Nanobody Replacements at the Surface of Ribosomal Protein uL18

Target, large ribosomal subunit protein uL18 from Candidatus Berkelbacteria: MYQVPNRTTKRLARVRRIRAKLQGTAMRPRLSVHRSLTTLSAQLINDELGQTILAADSRGLTGKPVEKATLLGKKLADLAKTAGVAQIVFDRRGYKYHGQISSLATALRANGLEF

Starting binder, a nanobody of 126 residues: QVQLVESGGGLVQAGDSLRLSCAASGRIDDGFLVAWFRQAPGKEREFVAAIRWSRGRTYYADSVRGRFTISKDNAKNTVNLRMNSLKSEDTAIYYCAAIEVPFNFFIFGAKFFKYWGQGTQVTVSS

Backbone model:
């Protein structure tokens, strides 16, 4: 199998370092968010096992997008706490920390999650 | 408040099919997510498949997608797992589990589930 040149190897090392900082565990899972034009979704992930622990989205919720994000965050935090999860890695996946994303994060913190 | 009883396990040969059933007693309604988990010897319980009671939305683990089918029967208050093309790595104790969560949530982690059955053994021989 062909080996990749040195410049590519340096980039892969940088990518691994960044991913290690954002890697979720069973005790501190990663909350990965995704936003479309109509839907905000989130997944709670244990990267050590490659397992999604839960998934949720804003479909069927009523209200403005930021209100839906707040409702989603409240319920995500409640469920995480019942499963003994107090800490998360918040992975906004390059979305600006604004609008729906910041409303989700605020609701998660207000309902007891640390990140 | 909800009791779950699994049935349909047994010893089969690779390539065979088997149908598991999970009978629920007590109230199961639109707020429930019902799932199958399995635990092989020496391993942690792993998610297999889940179904929303309300709208029948389903989700499958990658290892079983295309081979297993989860379905529900409202009249009998049961959830079924049809397992086709069984492999030796499907050998495990299969557990039925349930939790009441909003319809827009899917739960894959065993530690979230509140109600559990006692399990039924599935053994797939080569």
């Amino acid at each position: 199998m062909y080996q990749v040149p040195n410049r590519t190897t340096k980039r892969l090392a940088r990518v691994r370092r960044i991913r290690a900082k954002l890697q979720g565990t069973a005790m501190r899972p990663r909350l990965s968010v995704h936003r479309s034009l109509t839907t905000l979704s989130a997944q709670l992930i244990n990267d050590e096992l490659g397992q999604t622990i839960l998934a949720a989205d804003s479909r069927g919720l009523t209200g403005k997008p930021v209100e839906k994000a707040t409702l989603l965050g409240k319920k995500l935090a409640d469920l995480a706490k019942t499963a003994g999860v107090a800490q998360i890695v918040f992975d906004r996946r390059g979305y600006k920390y604004h609008g729906q994303i910041s409303s989700l994060a605020t609701a998660l913190r207000a309902n007891g999650l640390e990140f | 408040q909800v009791q779950l009883v699994e049935s349909g396990g047994g010893l089969v040969q690779a390539g065979d099919s088997l149908r598991l059933s999970c009978a629920a007693s007590g109230r199961i309604d639109d707020g429930f997510l019902v799932a199958w988990f399995r635990q092989a010897p020496g391993k942690e319980r792993e998610f297999v498949a889940a179904i929303r009671w309300s709208r029948g939305r389903t989700y499958y683990a990658d290892s079983v997608r295309g081979r297993f089918t989860i379905s529900k029967d409202n009249a009998k208050n049961t959830v079924n797992l049809r397992m086709n093309s069984l492999k030796s790595e499907d050998t495990a104790i299969y557990y039925c589990a349930a939790i009441e969560v909003p319809f827009n949530f899917f739960i894959f982690g065993a530690k979230f589930f509140k109600y559990w059955g006692q399990g039924t053994q599935v053994t797939v021989s080569s």

The target site comprises a strand from Thr52 to Asp57, a loop from Arg59 to Leu61, and a helical surface bearing Leu72, Lys75, Leu76, Leu79, Thr82 and Ala83. The nanobody meets it mainly through its CDR3 loop, which holds every replacement unless stated otherwise. Numbering runs sequentially along each chain and follows no antibody scheme.

All structures and binding effects here are computed predictions, not laboratory measurements. Each variant is built on and compared with the parent sequence, meaning the best design so far.

1. Problem: If we introduce Pro102Leu + Gly109Ala, does predicted binding go down? Solution: Yes, it drops sharply. In the parent, Pro102 rests against target Lys75, and Gly109 forms a backbone hydrogen bond with target Ile53. The variant has no reliable placement on the target. Losing proline's rigidity or glycine's flexibility could disturb the loop, but the two effects cannot be separated here.

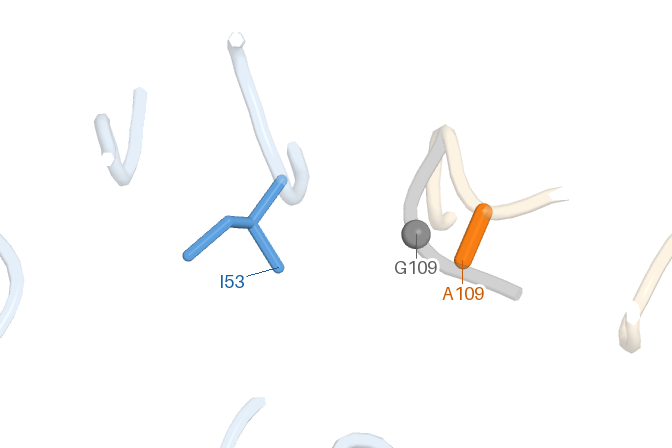
Gly109Ala near target Ile53, with the old side chain gray, the new one orange and target residues blue, as in all the close-ups. The close-ups each come from a single predicted structure, whose polar contacts are dashed; some don't hold up in repeat predictions, and the text doesn't count them.

2. Problem: Does Gly109Leu give the target a stronger predicted partner than the parent sequence? Solution: No, a much weaker one. The parent's backbone hydrogen bond to target Ile53 brings Gly109 close to the strand. With leucine, no dependable complex emerges, which suggests that a bulky side chain is hard to accommodate here.

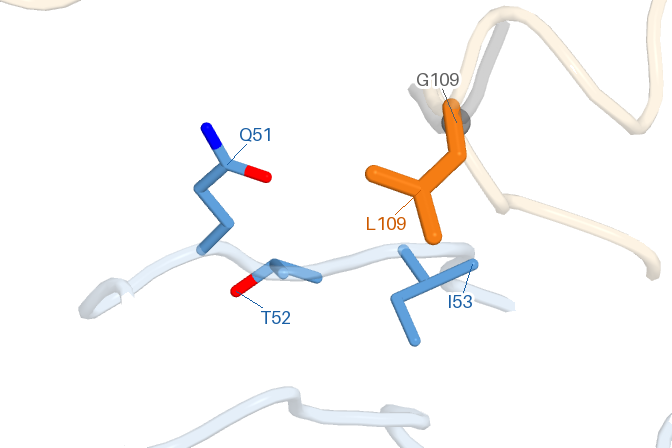
Gly109Leu laid onto the parent's pose, with target Gln51, Thr52 and Ile53.

3. Problem: True or false: Asn104Arg strengthens predicted binding. Solution: False; it gets far weaker. Asn104 hydrogen-bonds to the backbone of target Asp57 through both its own backbone and its side chain. Arginine might seem a natural partner for aspartate, yet the variant's position is uncertain. Its length, or its charge near target Arg59, may be the obstacle.

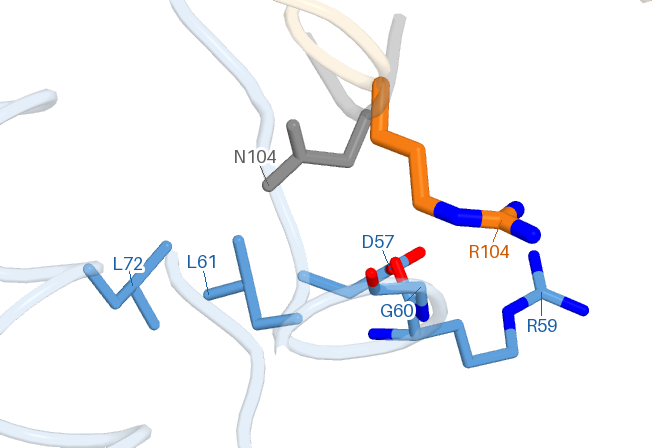
Asn104Arg with target Asp57, Arg59, Gly60, Leu61 and Leu72.

4. Problem: Does predicted binding fall with Phe105Leu? Solution: Yes, steeply. Phe105 sits between strand and helix, against target Ala56, Leu72, Lys75, Leu76 and Leu79. Leucine is also hydrophobic, but the variant settles into no clear binding mode. The broad aromatic ring probably fills this pocket in a way that the smaller, branched side chain cannot.

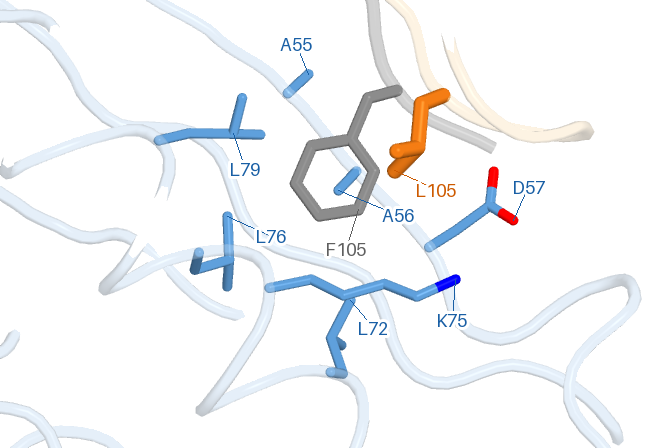
Phe105Leu with target Ala55 to Asp57, Leu72, Lys75, Leu76 and Leu79.

5. Problem: Is Ile107Leu expected to make a stronger partner for the target? Solution: Yes, a stronger one. Ile107 lies against target Leu54 on the strand, whereas Leu107 reaches target Leu79 on the helix. Binder Phe112 trades target Leu54 for Thr82, and Gly109 loses its hydrogen bond to target Ile53. Moving the side chain's branch point outward seems to improve the fit to the helix. This variant becomes the parent.

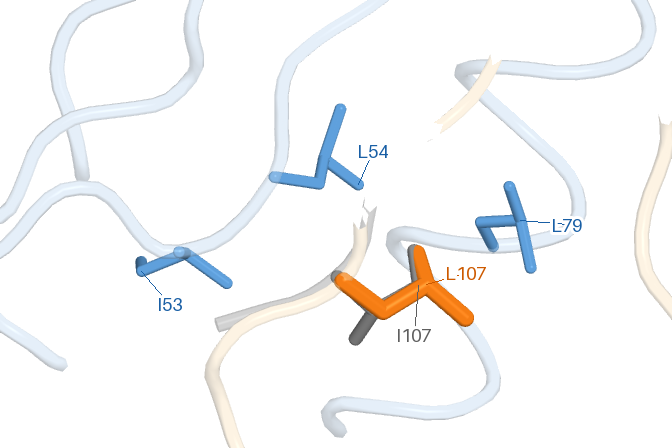
Ile107Leu with target Ile53, Leu54 and Leu79.

6. Problem: True or false: Phe103Trp improves modelled binding. Solution: False; it becomes much weaker. Phe103 leans on Arg59 and Gly60 in the target's loop. With tryptophan, the nanobody cannot be placed with confidence. The larger double ring may fit poorly at this edge of the site.

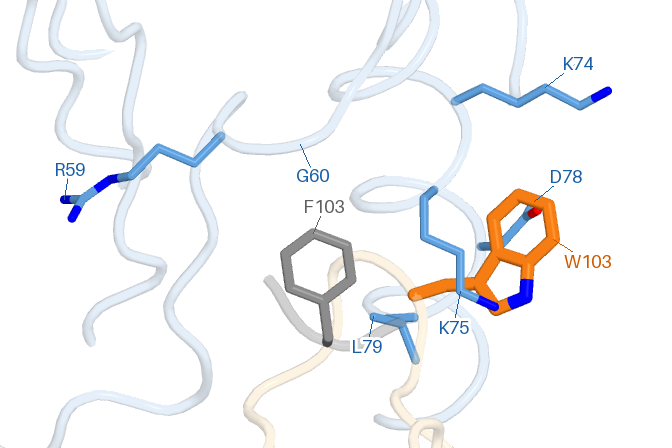
Phe103Trp laid onto the parent's pose, with target Arg59, Gly60, Lys74, Lys75, Asp78 and Leu79.

7. Problem: If we introduce Asn104Gly, does predicted binding go down? Solution: No, it goes up. Glycine keeps the backbone-to-backbone hydrogen bond with target Asp57 and gives up the one from the asparagine side chain. Binder Val101 also loses contact with target Leu79, as does Phe105 with target Leu76. These losses do not explain the gain, though glycine may let the loop turn with less strain. This variant becomes the parent.

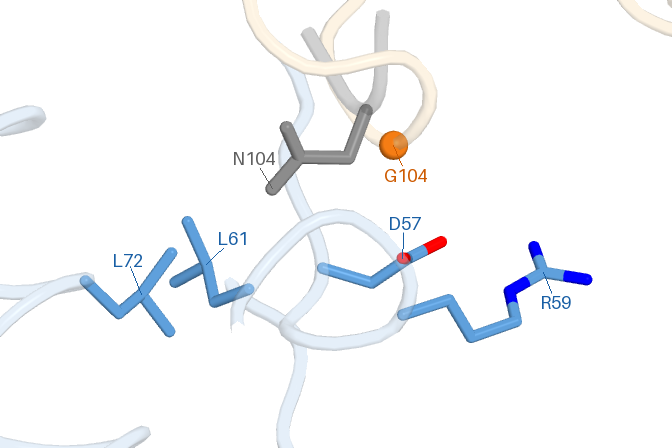
Asn104Gly with target Asp57, Arg59, Leu61 and Leu72.

8. Problem: On this new parent, does Gly109Leu give a stronger predicted partner? Solution: No, a far weaker one. Gly109 now only grazes target Ile53, yet leucine again leaves the complex unresolved. Since the parent already lacks the hydrogen bond here, crowding or a distorted loop is a likelier cause than the loss of that bond.

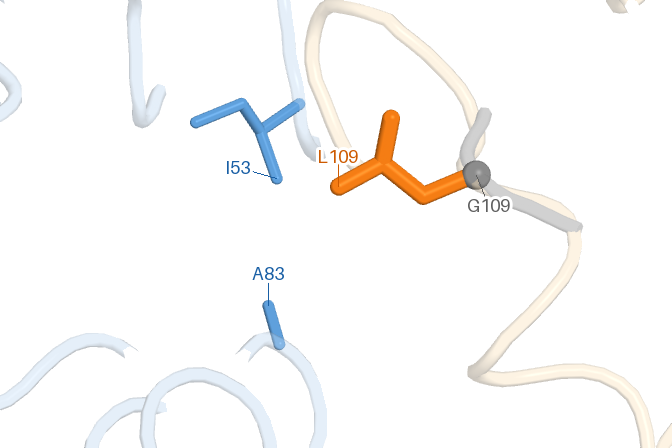
Gly109Leu laid onto the parent's pose, with target Ile53 and Ala83.

9. Problem: True or false: Phe103Glu + Gly104Lys strengthens predicted binding. Solution: False; it weakens greatly. The parent has Phe103 against target Arg59 and Gly60, and Gly104 backbone-bonded to target Asp57. The variant finds no trustworthy arrangement. Lysine is a suspect because it is long and positive like the arginine tried at 104, but this pair alone cannot assign the cause.

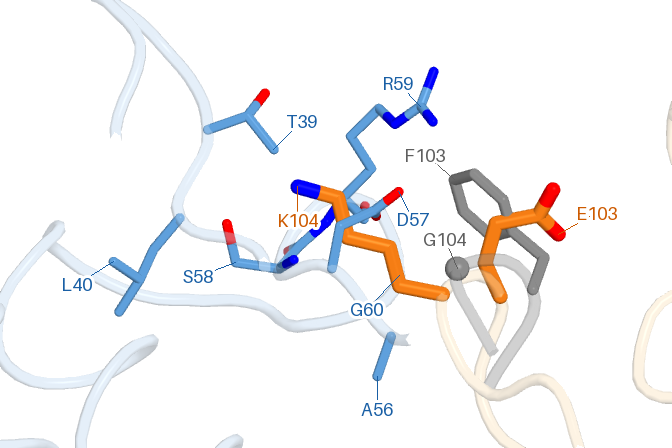
Phe103Glu + Gly104Lys laid onto the parent's pose, with target Thr39, Leu40 and Ala56 to Gly60.

10. Problem: Does Phe106Val lower predicted binding? Solution: Yes, it drops. Valine keeps the backbone hydrogen bond to target Ala55 and adds packing against that residue. Binder Phe105 regains target Leu76 and Gly109 regains its bond to target Ile53, while Phe112 loses target Thr82. The contacts do not readily account for the decline. The ring of Phe106 may help to support the loop itself.

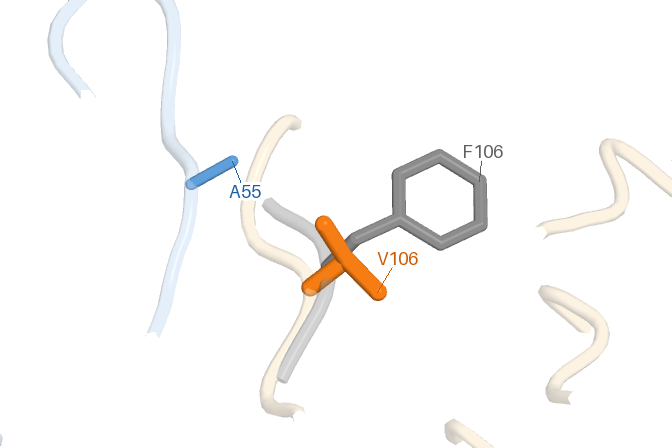
Phe106Val with target Ala55.

11. Problem: Does Phe108Leu offer the target a stronger predicted partner? Solution: No, a much weaker one. Phe108 covers the target strand from Thr52 to Ala55 and forms a backbone hydrogen bond with Ile53. Leucine could in principle make the same bond, yet the variant has no convincing fit. The ring's wide, flat surface is probably what holds this stretch in place.

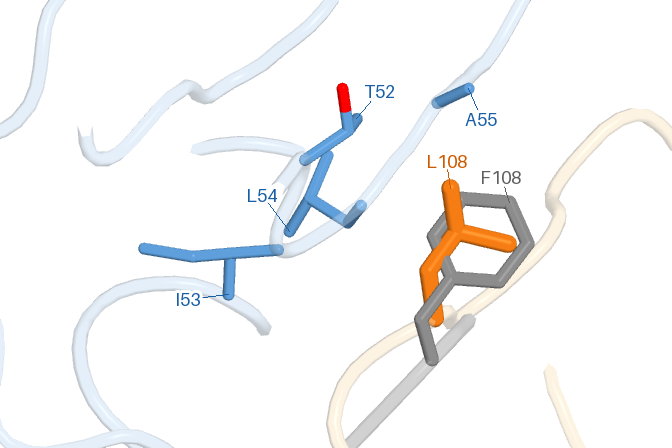
Phe108Leu with target Thr52, Ile53, Leu54 and Ala55.

12. Problem: True or false: Lys111Ile strengthens computed binding. Solution: False; it is essentially unchanged. Lysine and isoleucine both rest against target Ala83 on the helix. A short stretch of hydrocarbon appears sufficient for this contact, with no need for the positive charge. The parent keeps Lys111.

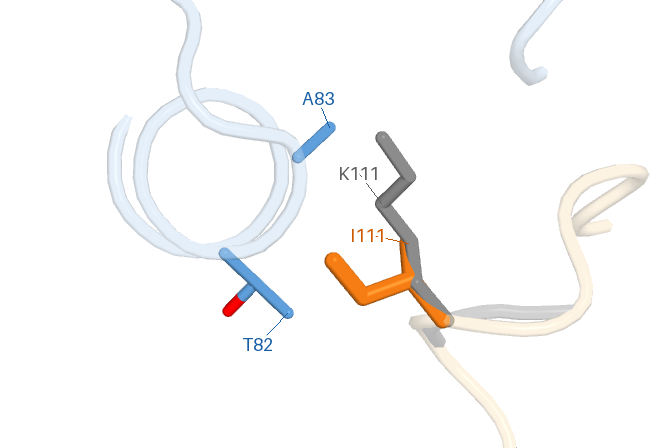
Lys111Ile with target Thr82 and Ala83.

13. Problem: If we introduce Phe105Asp + Lys111Phe, does predicted binding go down? Solution: Yes, by a large margin. In the parent, Phe105 contacts target Ala56, Leu72, Lys75 and Leu79, and Lys111 contacts target Ala83. The variant lacks a credible docking position. Burying a small, charged aspartate in a mostly hydrophobic pocket is a plausible cause, although the effect of Phe111 is not isolated.

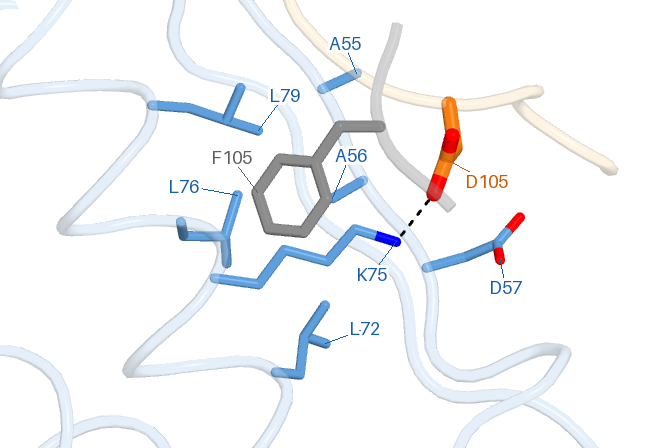
Phe105Asp with target Ala55 to Asp57, Leu72, Lys75, Leu76 and Leu79.

14. Problem: Does Phe103Glu + Lys111Val make a stronger predicted partner than the parent sequence? Solution: Yes, a stronger one. Glu103 gives up the ring's packing on target Arg59 and only brushes Gly60. Val111 keeps the contact with target Ala83, and Phe105 recovers target Leu76. Adding a negative charge and removing a positive one may suit a site bordered by target Arg59 and Lys75, though no new salt bridge appears. Neither replacement can take the credit alone, but glutamate's acceptability here adds to the suspicion of Lys104 in variant 9. Both pass into the new parent.

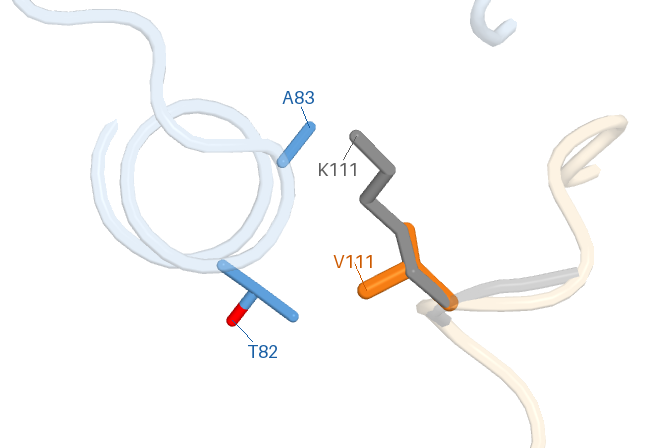
Lys111Val with target Thr82 and Ala83.

15. Problem: True or false: Arg57Ser + Leu107Pro improves predicted binding. Solution: False; it gets far weaker. Binder Arg57, in CDR2, forms a salt bridge with target Asp57 and lies against target Arg59 despite their like charges. Serine makes no lasting contact. Leu107 now packs against both target Leu54 and Leu79, whereas proline just skims Ile53 and Leu54. New contacts from binder Glu103 to target Gly60 and from Phe112 to target Leu54 do not compensate. The lost salt bridge, the lost packing or both could be responsible.

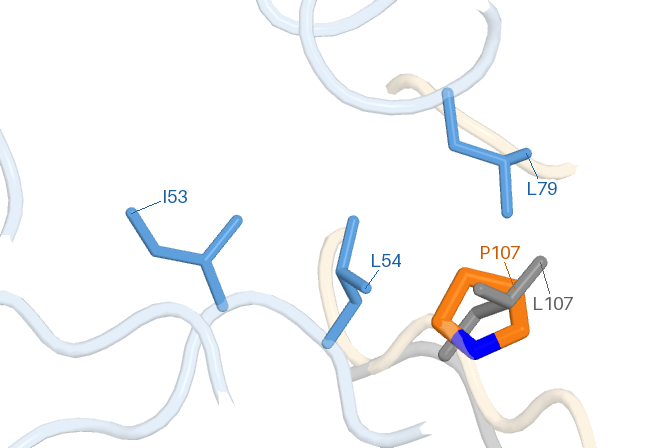
Leu107Pro with target Ile53, Leu54 and Leu79.

16. Problem: Does predicted binding decline with Gly109Ser? Solution: No, it holds about steady. Serine, like glycine, makes only glancing contact with target Ile53. The position thus seems to accept a small side chain, which also cautions against blaming alanine alone for variant 1. The parent keeps Gly109.

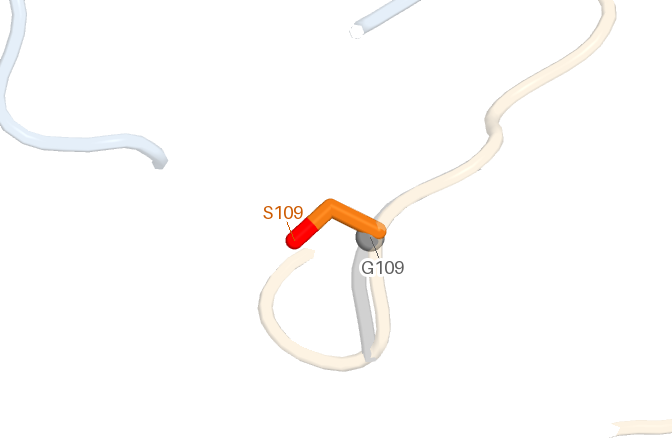
Gly109Ser, with no target residue close enough to be drawn.

17. Problem: Is Arg57Ser + Gly104Asn expected to give the target a stronger partner? Solution: No, a much weaker one. Both binder positions engage target Asp57 in the parent, Arg57 by a salt bridge and Gly104 through the backbone. The variant's binding geometry is unclear. Asparagine supports a complex in the starting design, so losing Arg57 is a reasonable suspect, but that replacement is never tested alone.

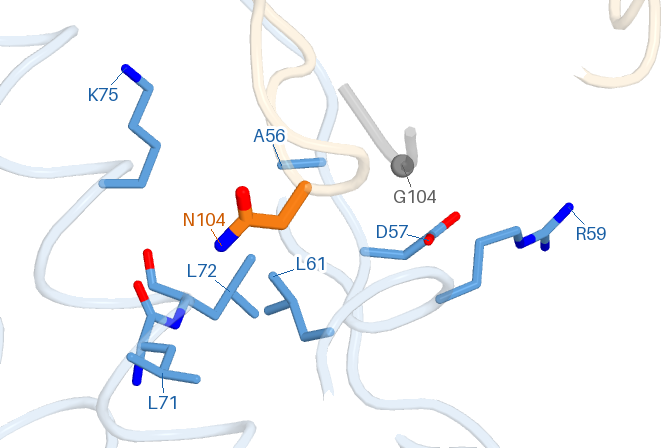
Gly104Asn laid onto the parent's pose, with target Ala56, Asp57, Arg59, Leu61, Leu71, Leu72 and Lys75.

18. Problem: True or false: on the current parent, Phe105Leu strengthens predicted binding. Solution: False; it falls sharply. Phe105 occupies the pocket formed by target Ala56, Leu72, Lys75, Leu76 and Leu79, and leucine once more yields no well-defined complex. The changes elsewhere in CDR3 do not appear to relieve the need for this ring.

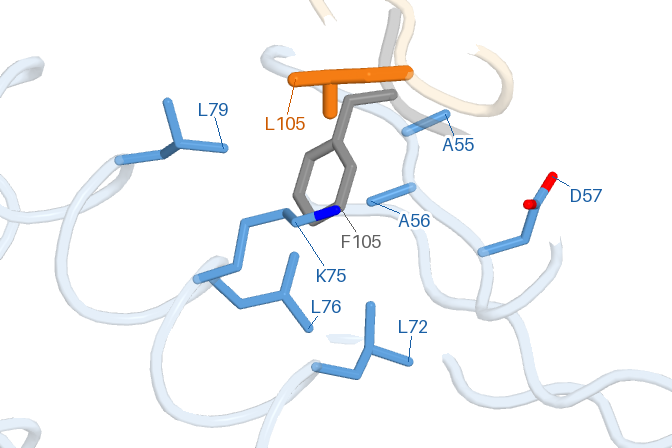
Phe105Leu with target Ala55 to Asp57, Leu72, Lys75, Leu76 and Leu79.

The best design overall is variant 14, which carries Phe103Glu + Asn104Gly + Ile107Leu + Lys111Val. It is predicted to bind far better than the starting nanobody, with a confidently modelled interface.

Final sequence: QVQLVESGGGLVQAGDSLRLSCAASGRIDDGFLVAWFRQAPGKEREFVAAIRWSRGRTYYADSVRGRFTISKDNAKNTVNLRMNSLKSEDTAIYYCAAIEVPEGFFLFGAVFFKYWGQGTQVTVSS

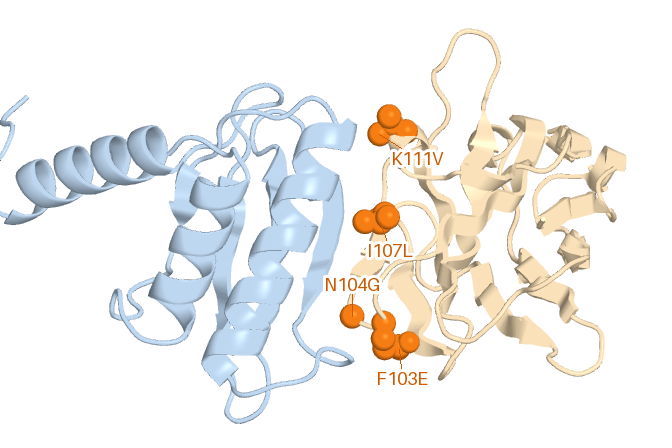
The whole final complex, with the target pale blue, the binder pale orange and the side chains that differ from the start as orange spheres.

For this target, the predictions favor a binder loop that pairs with the strand and lays hydrophobic side chains across strand and helix. Binder positions 104, 106 and 108 make backbone hydrogen bonds to target Asp57, Ala55 and Ile53, respectively. Phenylalanine is favored at 105 for the pocket beside the helix, at 108 for covering the strand, and over valine at 106. Leucine is preferred to isoleucine at 107, where it reaches target Leu54 and Leu79. Binder Phe112, never varied, extends the packing to target Ile53, Leu79, Thr82 and Ala83.

Around this core, the predictions favor glycine at binder position 104 and accept glycine or serine at 109. Glu103 and Val111 are favored as a pair. Binder Arg57, with its salt bridge to target Asp57, and Pro102, against target Lys75, are best retained, although each is replaced only alongside another residue.

The predictions argue against leucine at 105 or 108, tryptophan at 103, a long positive side chain at 104 and a bulky one at 109. Aspartate at 105 and proline at 107 also look unpromising, on the less direct evidence of paired replacements.